Designing an antibody Fv against an Enterococcus HTH merR-type domain-containing protein

Target sequence: MEETGLKRALYDLVYKILKDMLSEAIKLSVERFDLEKDMFDRKEIARRNSMSMSTAERDLFSDPRMIAIERKKKNGKCYYDAEKAKKVCKEIIDGWDG

Starting Fv, numbered sequentially along each chain: VH: EVQLVESGGGLVQPGGSLRLSCVASGLSLSKNIMSWVRQAPGKGLEWVSAISGRSGNTYYSDSVKGRFTISRDSSMNTLYLQMDSLRVEDTAVYFCARGFPIIDDDRNTISVVIDYWGQGTLVTVSS VL: QSVVTQPPSVSAAPGQKVTISCSGGSFNIGRLAVSWYQQLPGTAPKLLIYDNDERDSGIPDRFSGSKSGTSATLDITGLQTGDEADYYCGTNEVGSLTYVFGGGTKLTVL

In silico complex, binder last:
Amino acid sequence: MEETGLKRALYDLVYKILKDMLSEAIKLSVERFDLEKDMFDRKEIARRNSMSMSTAERDLFSDPRMIAIERKKKNGKCYYDAEKAKKVCKEIIDGWDG
Amino acid sequence: EVQLVESGGGLVQPGGSLRLSCVASGLSLSKNIMSWVRQAPGKGLEWVSAISGRSGNTYYSDSVKGRFTISRDSSMNTLYLQMDSLRVEDTAVYFCARGFPIIDDDRNTISVVIDYWGQGTLVTVSS
Amino acid sequence: QSVVTQPPSVSAAPGQKVTISCSGGSFNIGRLAVSWYQQLPGTAPKLLIYDNDERDSGIPDRFSGSKSGTSATLDITGLQTGDEADYYCGTNEVGSLTYVFGGGTKLTVL
């Protein structure tokens, strides 16, 4: 391979790597944005059920059904699948006769 | 309760086609990452394909790319795996599975946790 | 395409500790979270550990996970005969939602 052919091959490889990296980064950012729409933190759950955080911690997040669907992050925050959280919260609240 | 029930497995000749189905209850496929994972007899788990929730983007392992197509029907809450140009190496139990995303804001990364699994459907590819 | 490696088998007596390793690279285990799965004979896999060291609901604390660099570890203490199973680590690839499992480790309780 001549020196010029080697430089062209290296350029093409680097260009393809950079193009692919950018494309995947954009794709991943869109995925993250969409996935976040279907996740609730505790604050959002409390807000949706018209509860203070202290009430929600006592009456929702301590319930075994909520604990079963809880996922923890390293920053100490808890996250929940939005669809399942809505259903489980409704089940818990509907069990309050009154 | 989340349930994933696979069907459509069976015996097929090399070069043939088969479509697997997975009916979900207790979750909406349009809002969840769904995956196919396979396990050849006596072998380990091999991730096959996934489809993301809202975006509908599809992902494939190199071993099936160009031959398999993952899709879903939101109205029937059913996930599909269309398998074409089947090979003997595709013989496996195929599991339907749900992924939960762990998003790391600091690194801008997504890690998937496969937290619900079906019981699997057997695909046998032989002459 | 990355490869994630586990020892093919480990064994120990009841009540003892076993350690299962999971080795990968900078663009999977090094940057992304690792999960661990248990597959009892004749059953579907079950999630044990997510996000490197978080136990799934109902998993006893004798199961623990950790990660250092490009390696992850599952420790099982107080071994019971019911722990006899295949164990898999799993992780993503940076930049996509593609997934990879380790080759699996058969745990035998002698």

Every structure and binding effect described here is a computer prediction, not a measurement.

Trial 1. Mutating heavy tyrosine 116 to leucine gives a design that underperforms the starting Fv, our first reference, in silico. The tyrosine, in CDR-H3, lies against target Lys84 and hydrogen bonds to it. Leucine, shorter and without a hydroxyl, makes no lasting contact. Heavy Arg98 also ends up near the like-charged Lys84, and heavy Ser28 loses a hydrogen bond to target Glu83, so the cost may extend beyond the mutated residue.

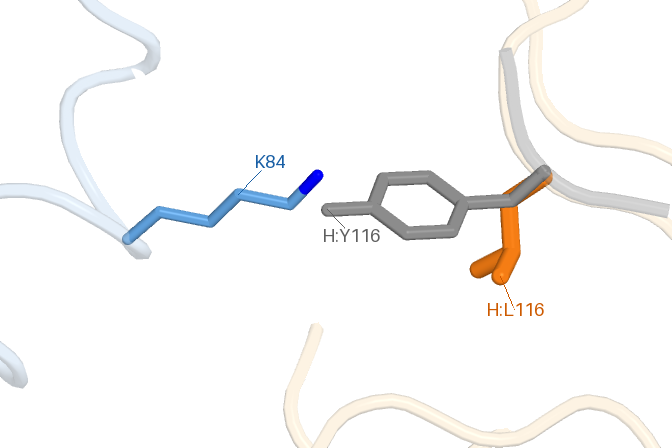
Heavy tyrosine 116 to leucine beside target Lys84, with the old side chain in gray, the new one in orange and target residues in blue. Only one of the repeated predictions is pictured each time, with dashes for its possible hydrogen bonds; a bond that most other predictions lack is treated as absent in the text.

Trial 2. With heavy leucine 27 changed to aspartate, the design underperforms by a wide margin in silico. This CDR-H1 leucine only grazes target Glu83, yet the variant cannot be placed on the target reliably. A negative charge beside that glutamate may be unwelcome, although the slight original contact does little to explain so large a drop.

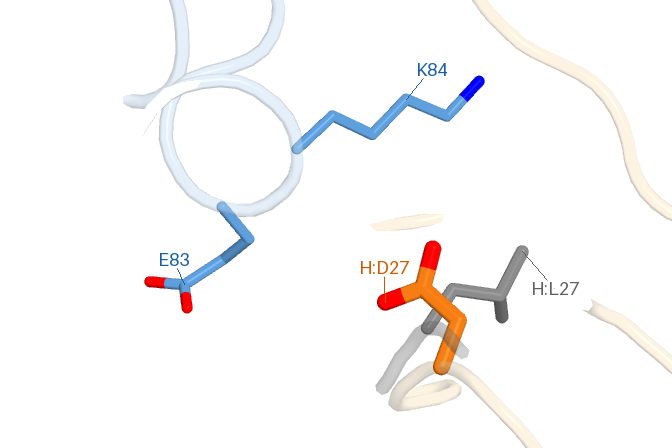
Heavy leucine 27 to aspartate, with target Glu83 and Lys84.

Trial 3. Heavy arginine 54 to asparagine badly underperforms the reference in silico. From CDR-H2, the arginine stretches along target Asp34, Lys37 and Asp38, forming a salt bridge with Asp38. The asparagine variant has no dependable binding pose. A short, neutral side chain probably lacks both the reach and the charge that suit this acidic stretch of helix.

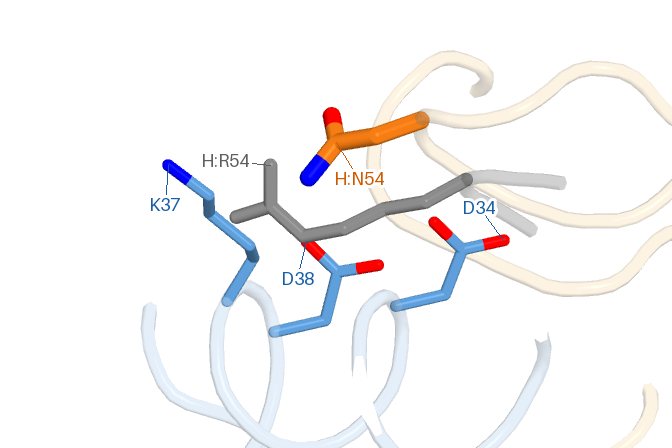
Heavy arginine 54 to asparagine, with target Asp34, Lys37 and Asp38.

Trial 4. Trimming heavy isoleucine 110 to valine underperforms in silico. The CDR-H3 isoleucine rests against target Leu28, Glu31, Arg32 and Leu35, while valine, one carbon smaller, keeps only Arg32 and Leu35. Elsewhere, heavy Lys31 meets target Glu83, heavy Ser28 loses a hydrogen bond to it, and heavy Arg98 nears target Lys84. Thinner coverage of the helix is a likely reason for the decline.

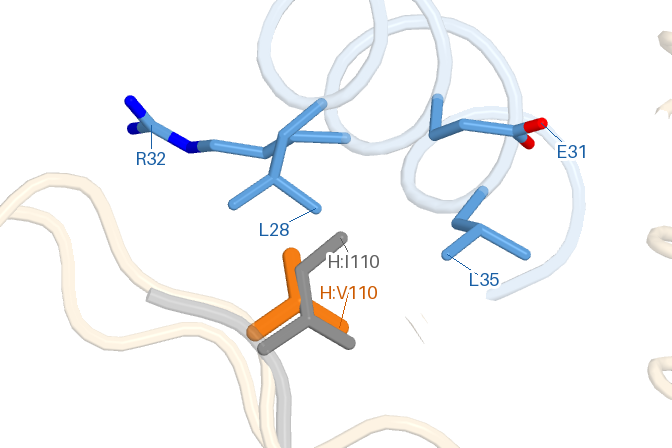
Heavy isoleucine 110 to valine, with target Leu28, Glu31, Arg32 and Leu35.

Trial 5. Light aspartate 51 to glutamate outperforms the reference in silico and is carried forward. Either side chain at this CDR-L2 position only brushes target Lys72, Lys73 and Lys74. The changes are nearby: Lys74 trades its salt bridge with light Asp53 for one with heavy Asp104, and also comes close to the like-charged heavy Arg107. The longer acid may help by rearranging these charges, but its own contacts do not explain the gain.

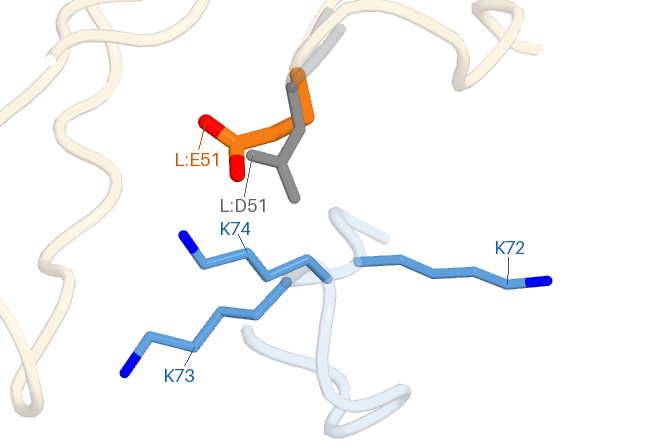
Light aspartate 51 to glutamate, with target Lys72, Lys73 and Lys74.

Trial 6. Swapping heavy lysine 31 for leucine makes the design underperform severely in silico. In the reference, which now carries light Glu51, this CDR-H1 lysine touches target Asp38 and Glu83. With leucine, the modelled complex becomes too uncertain to read. A flexible, positive side chain is a natural partner for these acids, and a hydrophobic one presumably leaves their charge uncompensated.

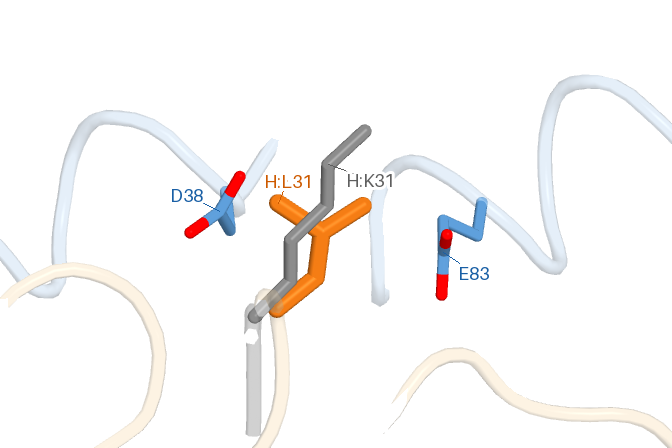
Heavy lysine 31 to leucine, with the variant laid onto the earlier design's pose beside target Asp38 and Glu83.

Trial 7. Replacing light serine 57 with tyrosine outperforms in silico, and the mutation joins light Glu51 in the reference. The serine, in CDR-L2, touches target Ala68. Tyrosine keeps that contact and extends to target Ile67. These residues offer a small hydrophobic patch on a highly charged protein, and the aromatic ring probably helps by covering more of it.

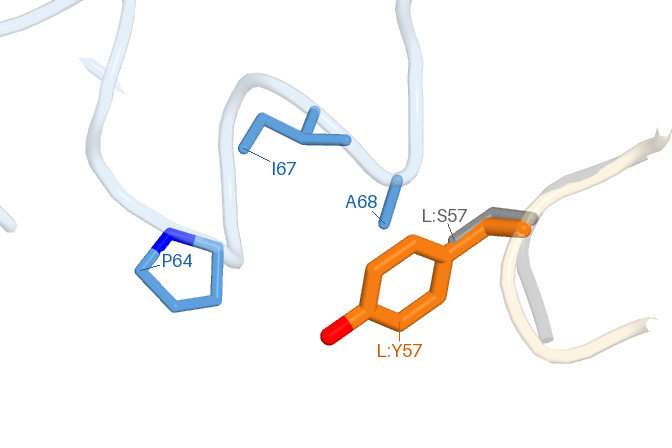
Light serine 57 to tyrosine, with target Pro64, Ile67 and Ala68.

Trial 8. Heavy aspartate 104 to glutamine performs on a par with the reference in silico and is not kept. The CDR-H3 aspartate forms a salt bridge with target Lys74, whereas glutamine leans on that lysine and hydrogen bonds to its backbone. Heavy Asp105 gains a salt bridge with target Lys77 and moves clear of target Glu36. Heavy Pro101 picks up target Met39, but heavy Ile110 lets go of target Leu35. The gains and losses appear to cancel.

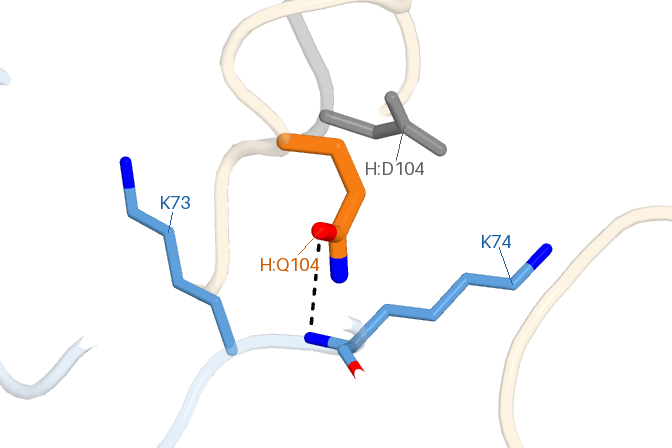
Heavy aspartate 104 to glutamine, with target Lys73 and Lys74.

Trial 9. When heavy asparagine 32 becomes leucine, the design outperforms in silico and takes over as the reference. The CDR-H1 asparagine only skims target Asp81 and Glu83. Leucine settles against target Asp38, Met39 and Asp81, and the methionine makes a plausible hydrophobic partner. CDR-H2 shifts too: heavy Arg54 and Ser55 gain hydrogen bonds to target Asp34, while Arg54 stops lying along Asp34 and target Lys37. Heavy Ser28 loses its backbone bond to Glu83. Both the closer fit and the new bonds may contribute.

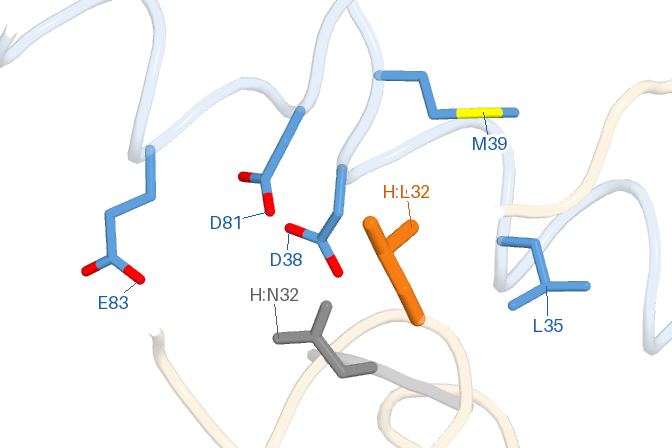
Heavy asparagine 32 to leucine, with target Leu35, Asp38, Met39, Asp81 and Glu83.

Trial 10. Changing heavy glycine 26 to glutamine leaves performance in silico about level, so the glycine stays. Its backbone, in CDR-H1, hydrogen bonds to target Lys84, while glutamine makes only glancing contact with that lysine. Since the bond disappears at no clear cost, it is probably a minor part of the interface.

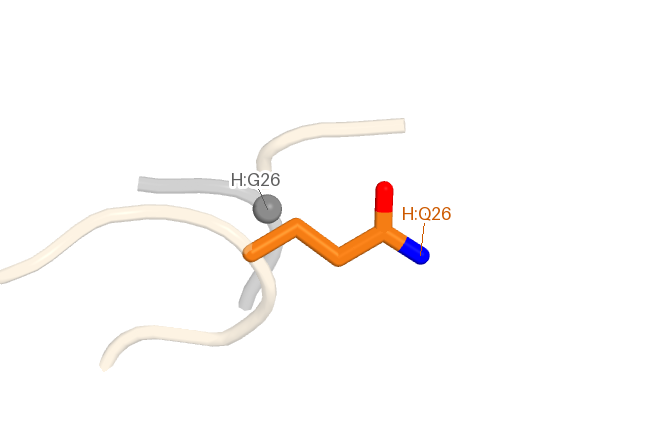
Heavy glycine 26 to glutamine, with no target residue close enough to be drawn.

Trial 11. Heavy isoleucine 103 to arginine underperforms the reference in silico. The CDR-H3 isoleucine nestles against target Arg32, Glu36 and Met39, with its backbone hydrogen bonded to target Lys73. Arginine keeps the backbone bond and adds a salt bridge to Glu36, but it loses Met39 and brings positive charge next to Arg32. Heavy Arg54 regains target Lys37, while it and heavy Ser55 lose their hydrogen bonds to target Asp34. The new salt bridge apparently cannot pay for the repulsion and lost contacts.

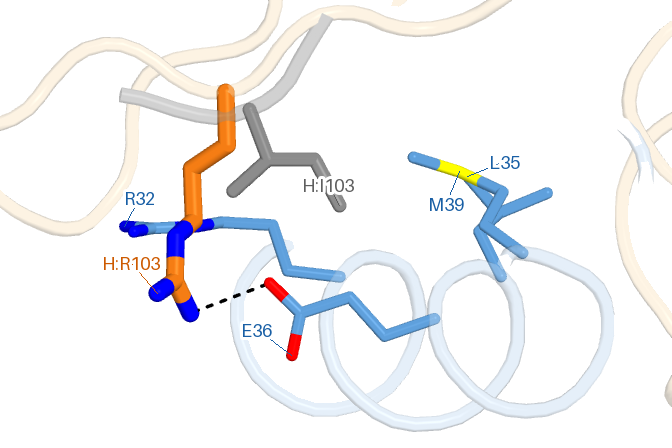
Heavy isoleucine 103 to arginine, with target Arg32, Leu35, Glu36 and Met39.

Trial 12. Mutating heavy leucine 27 to lysine roughly matches the reference in silico and is not adopted. The leucine now just brushes target Asp81, and lysine finds no stable partner. Heavy Ser30 gains a hydrogen bond to Asp81, and heavy Tyr116 comes to rest against target Lys84. Leucine itself therefore seems dispensable. The result with aspartate in trial 2 may reflect negative charge near an acidic surface, though that trial used an earlier reference.

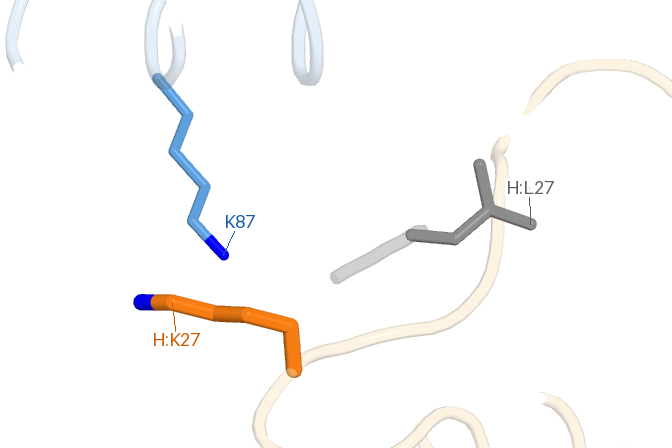
Heavy leucine 27 to lysine, with the old binder laid onto the new pose and target Lys87 drawn.

Trial 13. The design with light tyrosine 50 changed to phenylalanine underperforms in silico. This framework tyrosine lies against target Arg71 and Lys72 and hydrogen bonds to the Lys72 backbone. Phenylalanine holds on to Arg71 but loses both the bond and the contact with Lys72. The side chains differ only by a hydroxyl, which suggests that this group helps fasten the light chain to the target's strand.

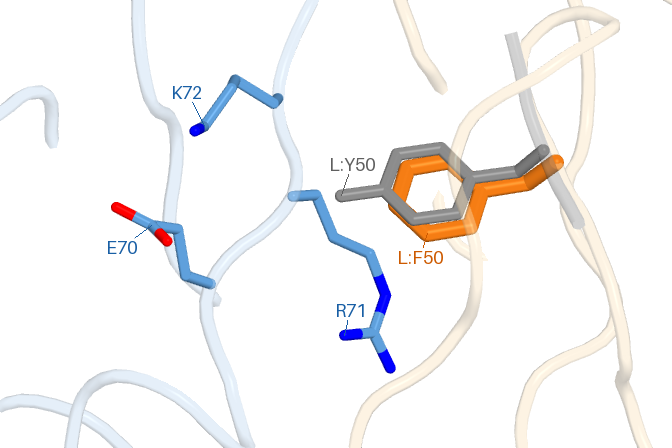
Light tyrosine 50 to phenylalanine, with target Glu70, Arg71 and Lys72.

Trial 14. Heavy proline 101 to leucine underperforms dramatically in silico. The CDR-H3 proline sits against target Leu35 and Met39, and the leucine variant yields no trustworthy arrangement of the complex. Hydrophobic character alone is evidently not enough. Proline has a compact ring that also restrains the backbone, and leucine offers neither that shape nor that restraint.

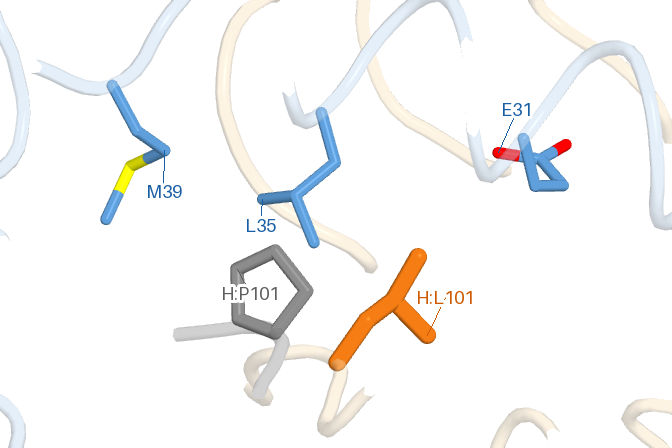
Heavy proline 101 to leucine, with target Glu31, Leu35 and Met39.

Trial 15. Exchanging heavy proline 101 for alanine also underperforms by a large margin in silico. In place of the proline's fit against target Leu35 and Met39, there is again no reliable pose. Since a smaller residue fares as poorly as a larger one, crowding cannot be the whole explanation. The ring itself probably matters, by shaping CDR-H3, by fitting this patch, or both.

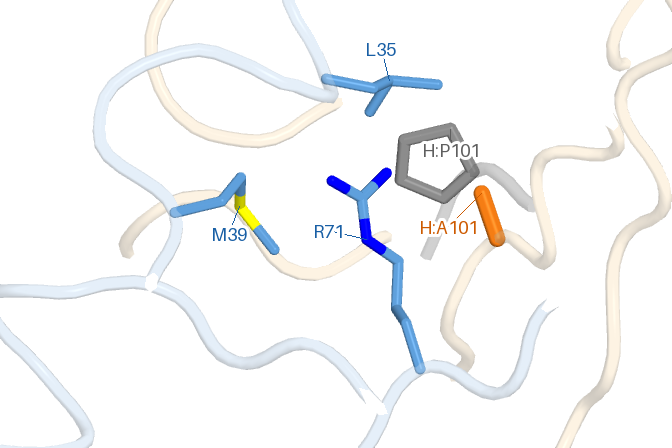
Heavy proline 101 to alanine, with target Leu35, Met39 and Arg71.

Trial 16. In silico, heavy leucine 32 to isoleucine underperforms the reference. Leucine contacts target Asp38, Met39 and Asp81, whereas isoleucine only skims Asp81. Heavy Pro101 loses Met39 as well. Heavy Arg54 and Ser55 each give up a hydrogen bond to target Asp34, with Arg54 returning to lie along Asp34 and target Lys37, and Ser55 bonding to target Glu31. Isoleucine branches closer to the backbone than leucine, so this site seems to select for shape as well as hydrophobicity.

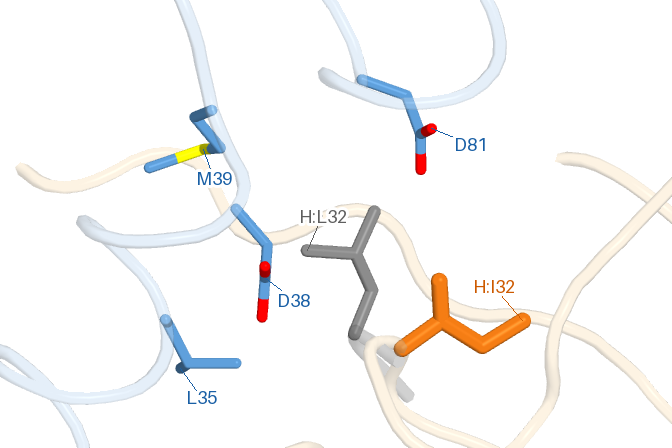
Heavy leucine 32 to isoleucine, with target Leu35, Asp38, Met39 and Asp81.

The best design overall is the reference from trial 9, which combines light aspartate 51 to glutamate, light serine 57 to tyrosine and heavy asparagine 32 to leucine. It far outperforms the starting Fv in silico, and its interface is predicted with confidence.

Final Fv: VH: EVQLVESGGGLVQPGGSLRLSCVASGLSLSKLIMSWVRQAPGKGLEWVSAISGRSGNTYYSDSVKGRFTISRDSSMNTLYLQMDSLRVEDTAVYFCARGFPIIDDDRNTISVVIDYWGQGTLVTVSS VL: QSVVTQPPSVSAAPGQKVTISCSGGSFNIGRLAVSWYQQLPGTAPKLLIYENDERDYGIPDRFSGSKSGTSATLDITGLQTGDEADYYCGTNEVGSLTYVFGGGTKLTVL

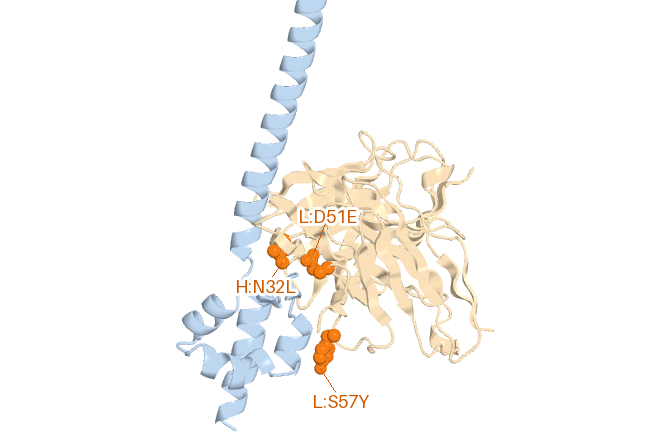
The whole final complex, with the target in pale blue, the binder in pale orange and the side chains that differ from the start as orange spheres.

For this target, the predictions favor closely fitted hydrophobic side chains around its Leu35 and Met39 and the adjoining helix surface: leucine at heavy 32, proline at heavy 101, and isoleucine at heavy 103 and 110. Beside these, they favor long, positive residues, with heavy Lys31 facing target Asp38 and Glu83, and heavy Arg54 facing Asp38. The modelled interface also includes heavy Phe100 against target Met39, Arg71 and Tyr79 through Asp81, along with salt bridges from heavy Arg98 to target Asp81 and from heavy Asp115 and light Asp56 to target Arg71. None of those binder positions is tested by mutation.

On the light chain, the predictions favor a tyrosine hydroxyl at 50 for the target's Lys72 backbone, glutamate at 51 near its run of lysines, and tyrosine at 57 over its Ile67 and Ala68. Tyrosine is also preferred to leucine at heavy 116, while heavy 26 and 104 tolerate glutamine and heavy 27 tolerates lysine, without benefit.

The changes to avoid, by the same predictions, are an acid at heavy 27, a positive charge at heavy 103 beside target Arg32, loss of the charge at heavy 31 or 54, and replacement of the proline at heavy 101. Even conservative swaps deserve caution, since a missing carbon, a missing hydroxyl or a shifted branch is enough to weaken predicted binding.